Side-chain swaps in a minibinder against a PqqD family protein

The site on this target, a PqqD family protein from a Myxococcales bacterium, posed a mixed chemical problem. A binder had to satisfy the backbone hydrogen-bonding groups of a strand, cover nonpolar side chains and accommodate the charged residues scattered among them. All structures were models, and whether a swap raised, lowered or preserved binding was decided by computation rather than measurement.

Target sequence: MSQINLPQRSQMASFERFDGEMIVVKSDEAVMRVLNPVGAFIFERLDGRMNLNDLVQAITETFAVSPEVATADLERFIEDLSRRGLLAADRV

Starting binder, 79 residues: QERAYRRFFRRALRIFQEEAREEGIDPRIDYIGLSAGPYDYDDYTEAEARALFERLRRFFRRFLRRLRERRERERERER

Modelled complex:
């Protein structure tokens, strides 16, 4: 995971940022997903162009957290998104 | 200590959820995210909070409209 490209956002997901928070919805579900500021920061950057190390560095540069904390939190967050179907399947 | 921004945002969403329930739609709100700790910022003035509330309300109404239209099409196919 650490040396490969991160998964991309699902193209079925629509999102909009409301300054700090982000709301993500899939039109086929009656669920509104709410991401906090760092979650929104991450989700916006899951566009297939960054690997794990790039995003961890961006997090540490933007927020006052260690790379170790950022890495662990990012990996957990990616898993959370995957379980909710908010990441693209591996076909693009 | 809870920040005014985060408390405001969650409160607004609860209001919208209640409005949806009055229309017979029960959308679930699912908070996904990292610990709030050092990642969270920002306070809003009252004017900024009011403007944000109206933006959220328009977004939420659009979401509910799409859900309602989709459910109606599904019911018609099931008949």
């Amino acid at each position: 995971m650490s040396q490969i490209n991160l998964p991309q956002r699902s193209q079925m997901a629509s999102f909009e940022r409301f300054d700090g928070e982000m709301i993500v919805v899939k039109s086929d579900e009656a669920v509104m997903r709410v991401l906090n500021p760092v979650g929104a920061f991450i989700f916006e950057r899951l566009d297939g162009r960054m690997n794990l190390n790039d995003l961890v560095q961006a997090i540490t540069e933007t927020f006052a957290v260690s790379p170790e904390v950022a890495t662990a939190d990012l990996e957990r967050f990616i898993e959370d998104l995957s379980r909710r179907g908010l990441l693209a399947a591996d076909r693009v | 200590q809870e920040r005014a921004y985060r408390r405001f945002f969650r409160r607004a969403l609860r209001i919208f959820q209640e409005e949806a329930r009055e229309e017979g739609i029960d959308p679930r709100i699912d908070y996904i995210g990292l610990s709030a700790g050092p990642y969270d910022y920002d306070d809003y003035t009252e004017a900024e909070a009011r403007a944000l509330f109206e933006r959220l309300r328009r977004f939420f109404r659009r979401f509910l409209r799409r859900l309602r239209e989709r459910r109606e099409r599904e019911r018609e196919r099931e008949r």

The starting binder paired its strand with target residues 30–34, while its two helices and a long loop covered the surrounding surface. Each variant was built from and compared with the incumbent, the best design up to that point. All swaps were in the binder, and target residues are identified as such.

(1) In the R28E/I32L variant, the predicted interaction with the target was strengthened. Both swaps lay in the binder's strand. E28 still rested on target V31, while L32 kept isoleucine's contacts with target R33, L35, F77 and R84 and added a backbone hydrogen bond to target N36. Extended strand pairing may have helped, although neither swap was isolated. Both were carried forward.

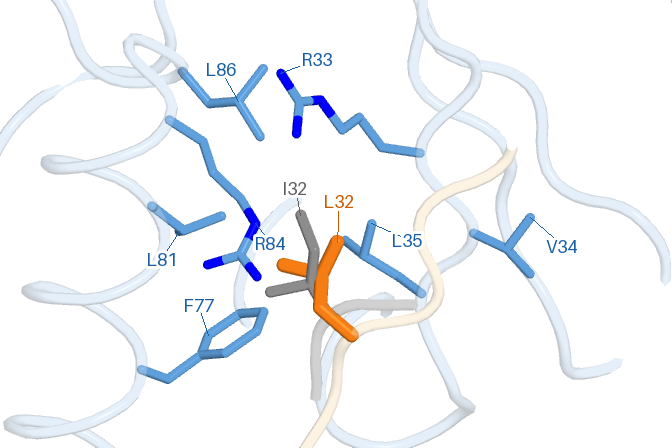
I32L is shown with target R33, L35, F77 and R84; in all close-ups the old side chain is gray, the new one orange and target residues blue. In every panel, a dashed line is a polar contact in that particular model; the text counts only contacts that most of the models share.

(2) Following Y5F/L67V, the target was predicted to be bound far better than by the incumbent. F5, in the first helix, lacked tyrosine's hydroxyl and lay against target D19 as well as E21. V67, in the second helix, withdrew from target A30. The binder's Y39 and Y41 gained contacts with the target's D19–G20 loop, so a closer fit there was a plausible cause. Both swaps were kept.

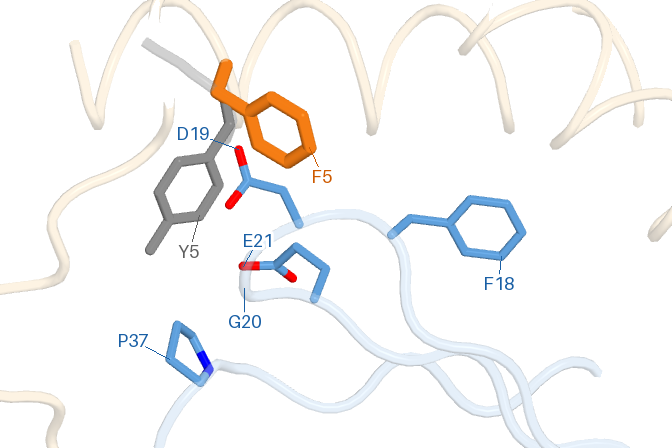
Y5F is shown with target F18, D19, G20 and E21.

(3) For F9L/E28L, computed binding was far lower. F9, in the first helix, had covered target F18, E21, I23 and V34, and E28 had paired with the target's strand. The variant could not be placed reliably on the target, so its contacts offered no explanation. It was discarded.

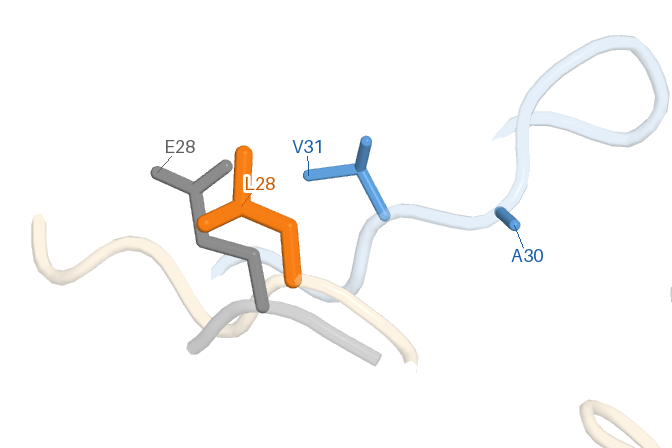
E28L is shown with target A30 and V31.

(4) The Y44H/L52F/F59W variant was predicted to engage the target less strongly than the incumbent did. H44 preserved the loop's hydrogen bond to target D19, and the larger rings at 52 and 59 in the second helix added contacts. However, W59 hydrogen-bonded to target E16 while the binder's R62 lost its salt bridge there, possibly a poor exchange. The incumbent stood.

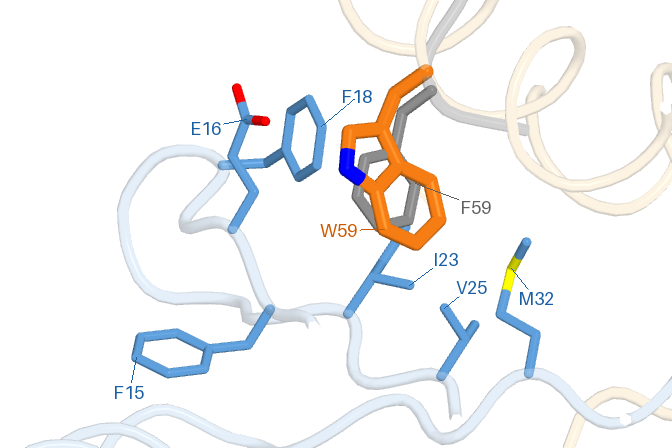
F59W is shown with target E16, F18, I23, V25 and M32.

(5) In the E28S/Y41R variant, the modelled interaction was greatly weakened. S28 maintained strand pairing but no longer covered target V31. In the loop, Y41 had lain on target D19 and G20 and hydrogen-bonded to E21, whereas arginine only grazed D19. Opposite charge apparently could not make up for the lost packing. Neither swap was kept.

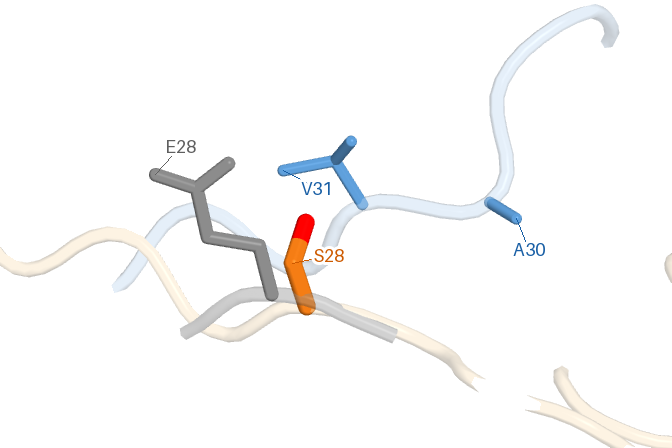
E28S is shown with target A30 and V31.

(6) Following G33E/V67L, the target was expected to be bound about as well as by the incumbent. E33, just past the strand, made only marginal contact with target N36, much as glycine had. L67 regained target A30 without evident benefit, hinting that Y5F had mattered more in variant 2. The incumbent was retained.

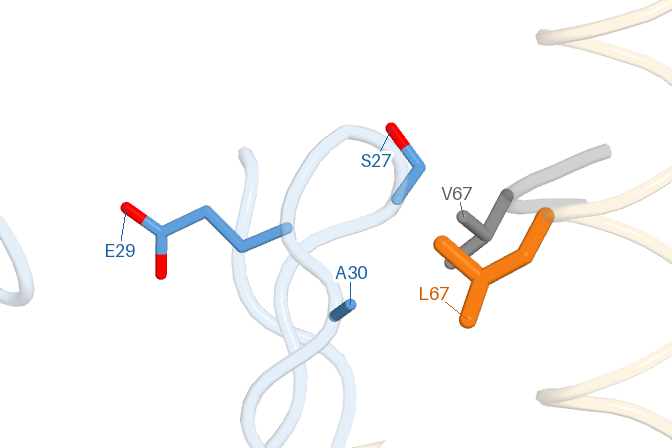
V67L is shown with target S27, E29 and A30.

(7) For L34E/L56A/R70G, predicted binding was much lower. L34, in the loop, had nestled among target V38, I42, D73 and F77. Glutamate lost these contacts, probably because a carboxylate suited neither the nonpolar residues nor the aspartate. In the second helix, A56 still touched target F18, but G70 gave up target D28. The variant was dropped.

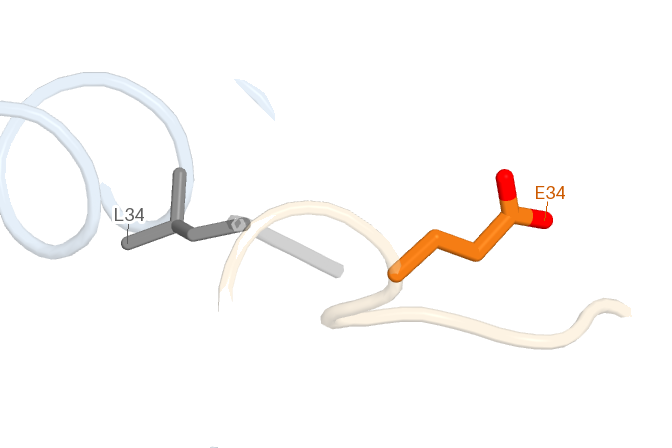
L34E is shown with the old binder laid onto the new pose and no target residue near enough to be drawn.

(8) The P27L variant was predicted to engage the target more strongly than the incumbent did. Proline, just before the strand, had only brushed target A30, whereas leucine reached A30, V31 and M32. The binder's I29 also gained contact with target M32. This lone swap presumably helped by burying more nonpolar surface, and it was carried forward.

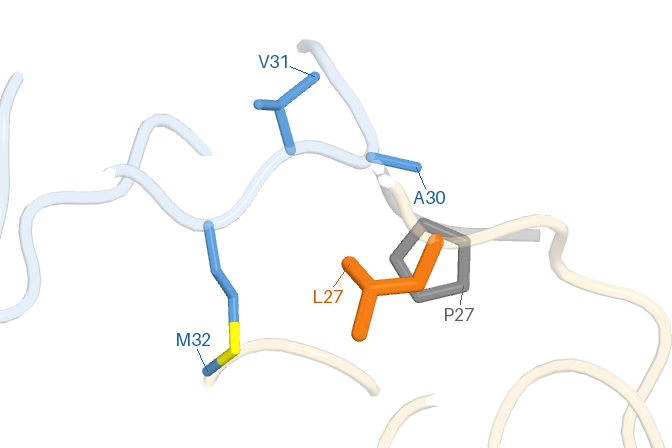
P27L is shown with target A30, V31 and M32.

(9) In the R55F/R66H variant, the computed interaction was sharply weakened. From the second helix, R55 had formed a salt bridge with target E16, hydrogen-bonded to the backbone of target R17 and lain on target F18. Phenylalanine could supply only the packing. H66 also lost a hydrogen bond to target S14. These polar losses probably contributed, and both arginines were retained.

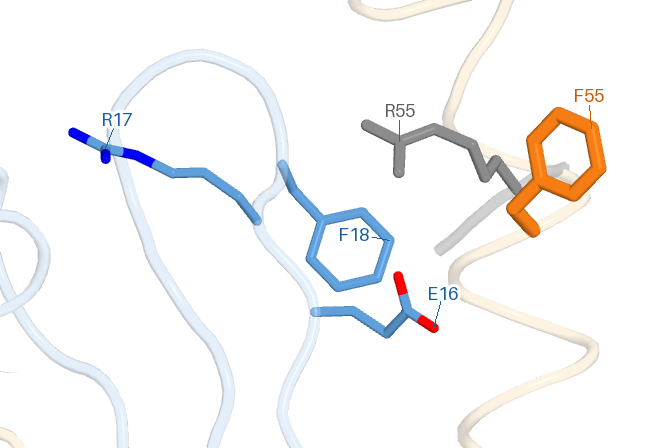
R55F is shown with target E16, R17 and F18.

(10) Following D30E/D42P/F63H, the target was predicted to be bound less well than by the incumbent. E30 preserved the strand's salt bridges to target R33 and R84. In the loop, P42 lost the backbone hydrogen bond to target D19. In the second helix, H63 left target A30 and M32 for D28 and the backbone of E29. Any of the three could have been responsible, and none was kept.

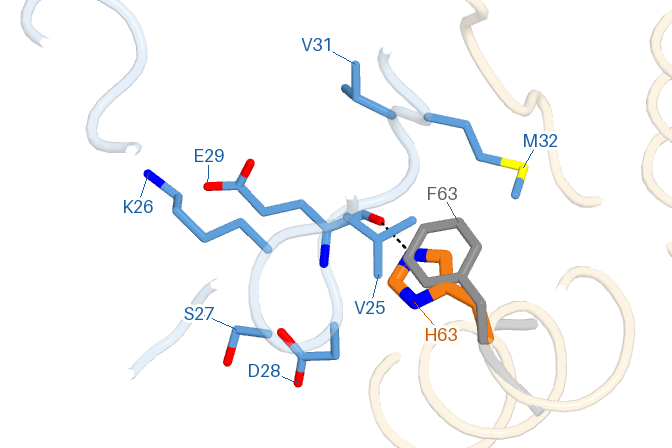
F63H is shown with target V25, D28, E29 and M32.

(11) For G33D/F63H, modelled binding was essentially steady. D33 stayed at the margin, near target N36 and R76, and H63 again traded nonpolar contacts for a hydrogen bond to the backbone of target E29. Histidine thus seemed tolerable here, casting suspicion on D42P in the preceding variant. The incumbent was unchanged.

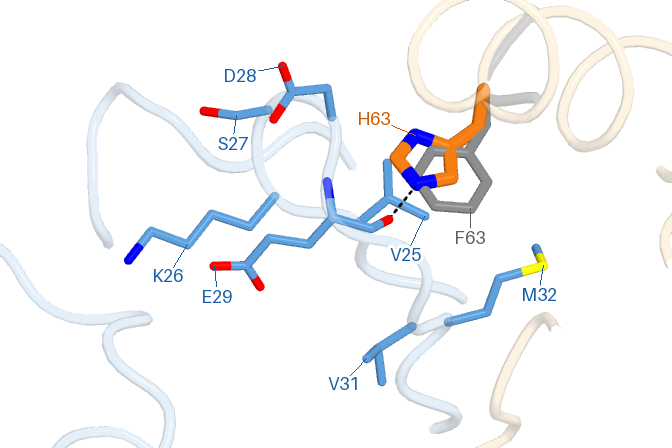
F63H is shown with target V25, K26, S27, D28, E29 and M32.

(12) The D30E/D42H/L56M variant was predicted to engage the target more strongly than the incumbent did. E30 held both salt bridges and packed against target R84, while M56 stayed on target F18. Unlike proline, H42 kept the backbone hydrogen bond to target D19, and it also removed a negative charge from beside that aspartate. Reduced repulsion was a plausible contributor. All three swaps were adopted.

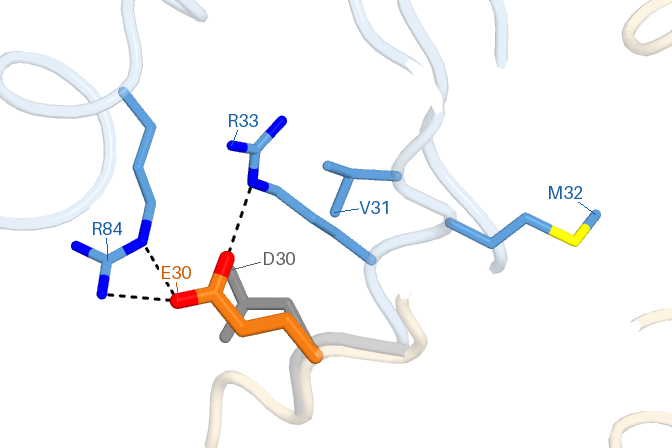
D30E is shown with target V31, M32, R33 and R84.

(13) In the F5M/E28D/R66N variant, the predicted interaction was weakened. M5 lost the ring's packing on target E21 and hardly reached target D19. D28 reproduced the contacts of glutamate, and position 66 remained peripheral. Loss of the aromatic ring was therefore the likeliest cause, and the incumbent stood.

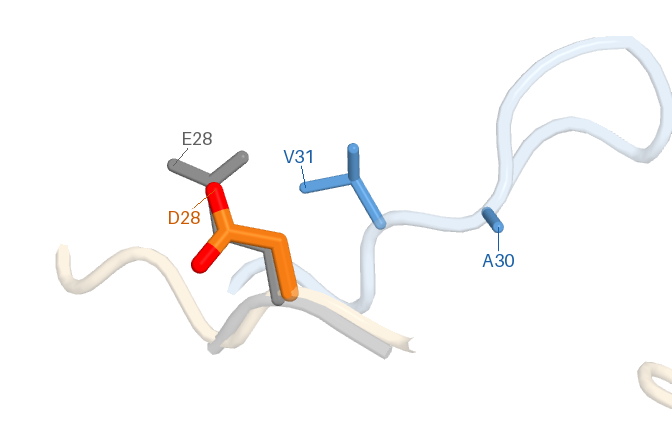
E28D is shown with target A30 and V31.

(14) Following E30I/M56V/V67T, the target was expected to be bound far less well than by the incumbent. I30 maintained backbone pairing but could form no salt bridges with target R33 and R84, probably a major cost. V56 still touched target F18, T67 drew back from target S27, and the binder's R62 lost its bridge to target E16. The variant was discarded.

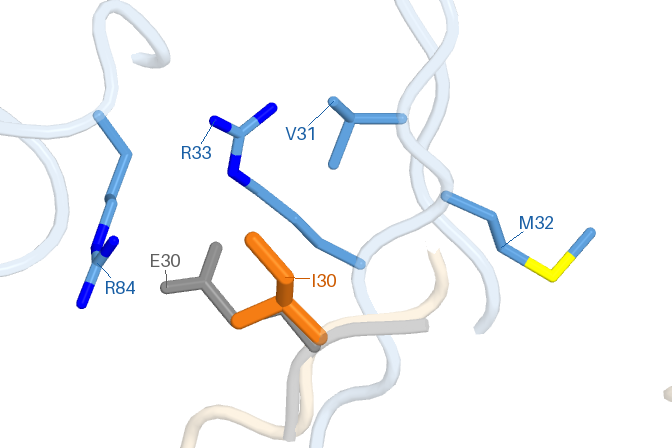
E30I is shown with target V31, M32, R33 and R84.

(15) For F5H/L32I, computed binding was lower. The smaller, more polar H5 touched target D19 but not E21, and the binder's Y39 and H42 lost their contacts with target D19. I32 recovered contact with target F77, yet the pair still fell short. As in variant 13, replacing F5 appeared to loosen the hold on the target's loop. Neither swap was kept.

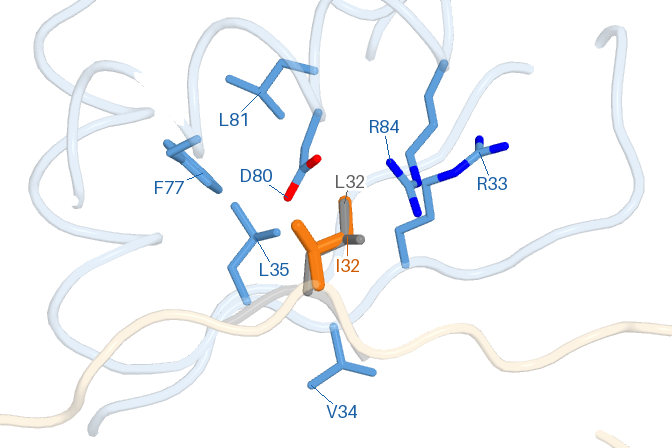
L32I is shown with target R33, L35, F77 and R84.

(16) The L34W/V67Q variant was predicted to engage the target far less strongly than the incumbent did. W34 reached target I42, I59 and A70 and hydrogen-bonded to D73, but left F77. Q67 bonded to the backbone of target S27 and E29. These gains did not explain the outcome, though losses at the binder's F9, I29 and Y39 hinted at a disturbed fit. The incumbent was retained.

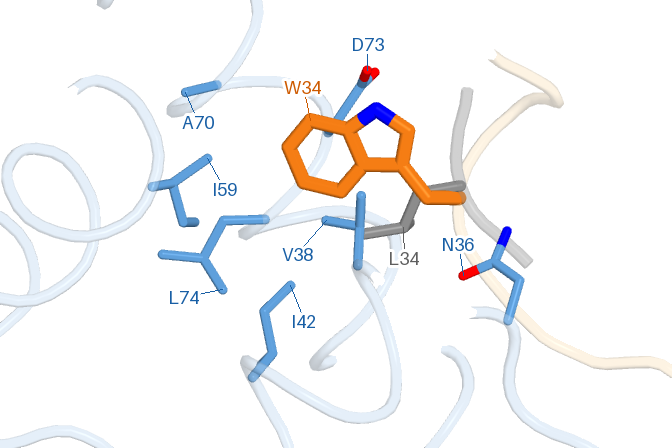
L34W is shown with target V38, I42, I59, A70 and D73.

(17) In the E28Q variant, the modelled interaction was preserved. Glutamine matched glutamate in pairing with the backbone of target A30 and M32 and in resting on V31. The negative charge therefore seemed dispensable at this position. With no clear gain, E28 stayed.

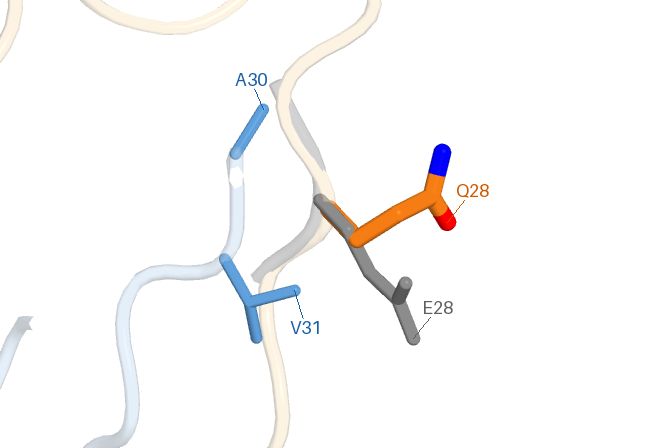
E28Q is shown with target A30 and V31.

(18) Following F9W/S35V/Y39E, the target was predicted to be bound less well than by the incumbent. W9 covered the same residues as phenylalanine, and V35, in the loop, added a backbone hydrogen bond to target N36. E39 lost tyrosine's packing on target D19, G20 and P37 and brought a like charge near target E21, the most evident liability. None of the swaps was adopted.

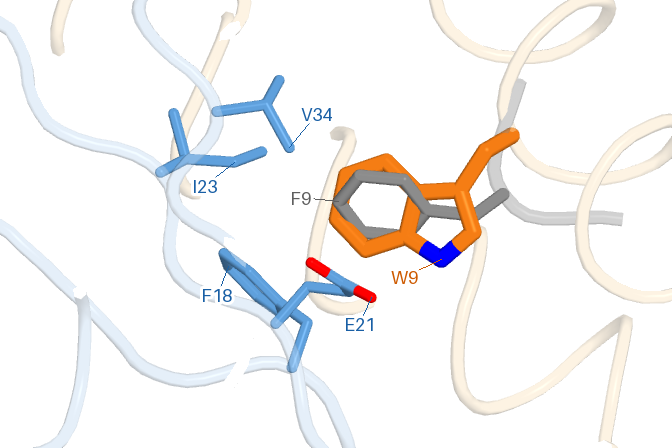
F9W is shown with target F18, E21, I23 and V34.

(19) For R6H/L52V/V67D, predicted binding was far lower. Position 6, in the first helix, remained marginal. The shorter V52 scarcely reached target F18, and D67 lost contact with target S27, perhaps repelled by nearby target D28 and E29. Several binder contacts with target D19 also disappeared. The variant was dropped.

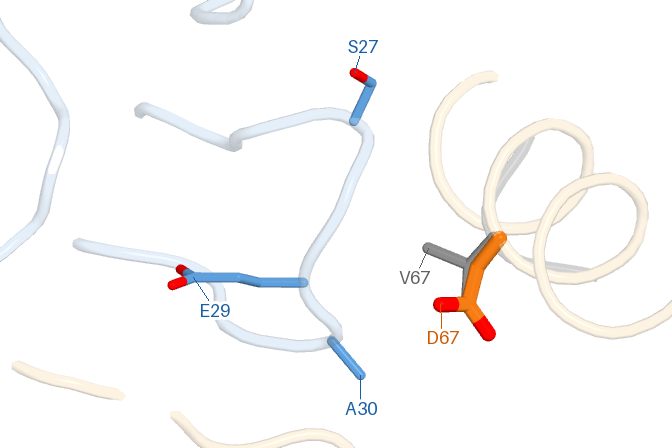
V67D is shown with target S27, E29 and A30.

The best design overall was variant 12, which carried Y5F/P27L/R28E/D30E/I32L/D42H/L56M/L67V. Its interface was modelled with confidence, and it was predicted to bind far better than the starting design.

Final binder: QERAFRRFFRRALRIFQEEAREEGIDLEIEYLGLSAGPYDYHDYTEAEARALFERMRRFFRRFLRRVRERRERERERER

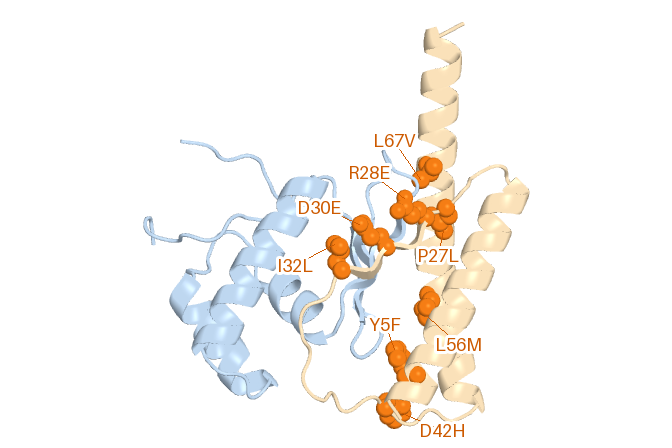
The final complex is shown with the target in pale blue, the binder in pale orange and the side chains that differ from the start as orange spheres.

The predictions favored a binder strand paired with target A30, M32 and V34 and flanked by nonpolar side chains, with L27 over target A30–M32, L32 against target L35, and L34 between target V38 and F77. They favored F9, L52, M56 and F59 around target F18, and the aromatic F5, Y39 and Y41 on the target's D19–E21 segment. Charge appeared most useful where it had a partner, with an acid at binder position 30 facing target R33 and R84, and R55 and R62 facing target E16. Binder position 28 accepted glutamine, and positions 33 and 63 seemed tolerant.

The predictions disfavored variants that broke those salt bridges, placed acids at binder positions 34, 39 or 67, introduced proline at 42, or put tryptophan at 34 or 59, although these swaps were only tested alongside others. The only gain attributable to a single swap came from P27L, a modest nonpolar extension at the end of the paired strand.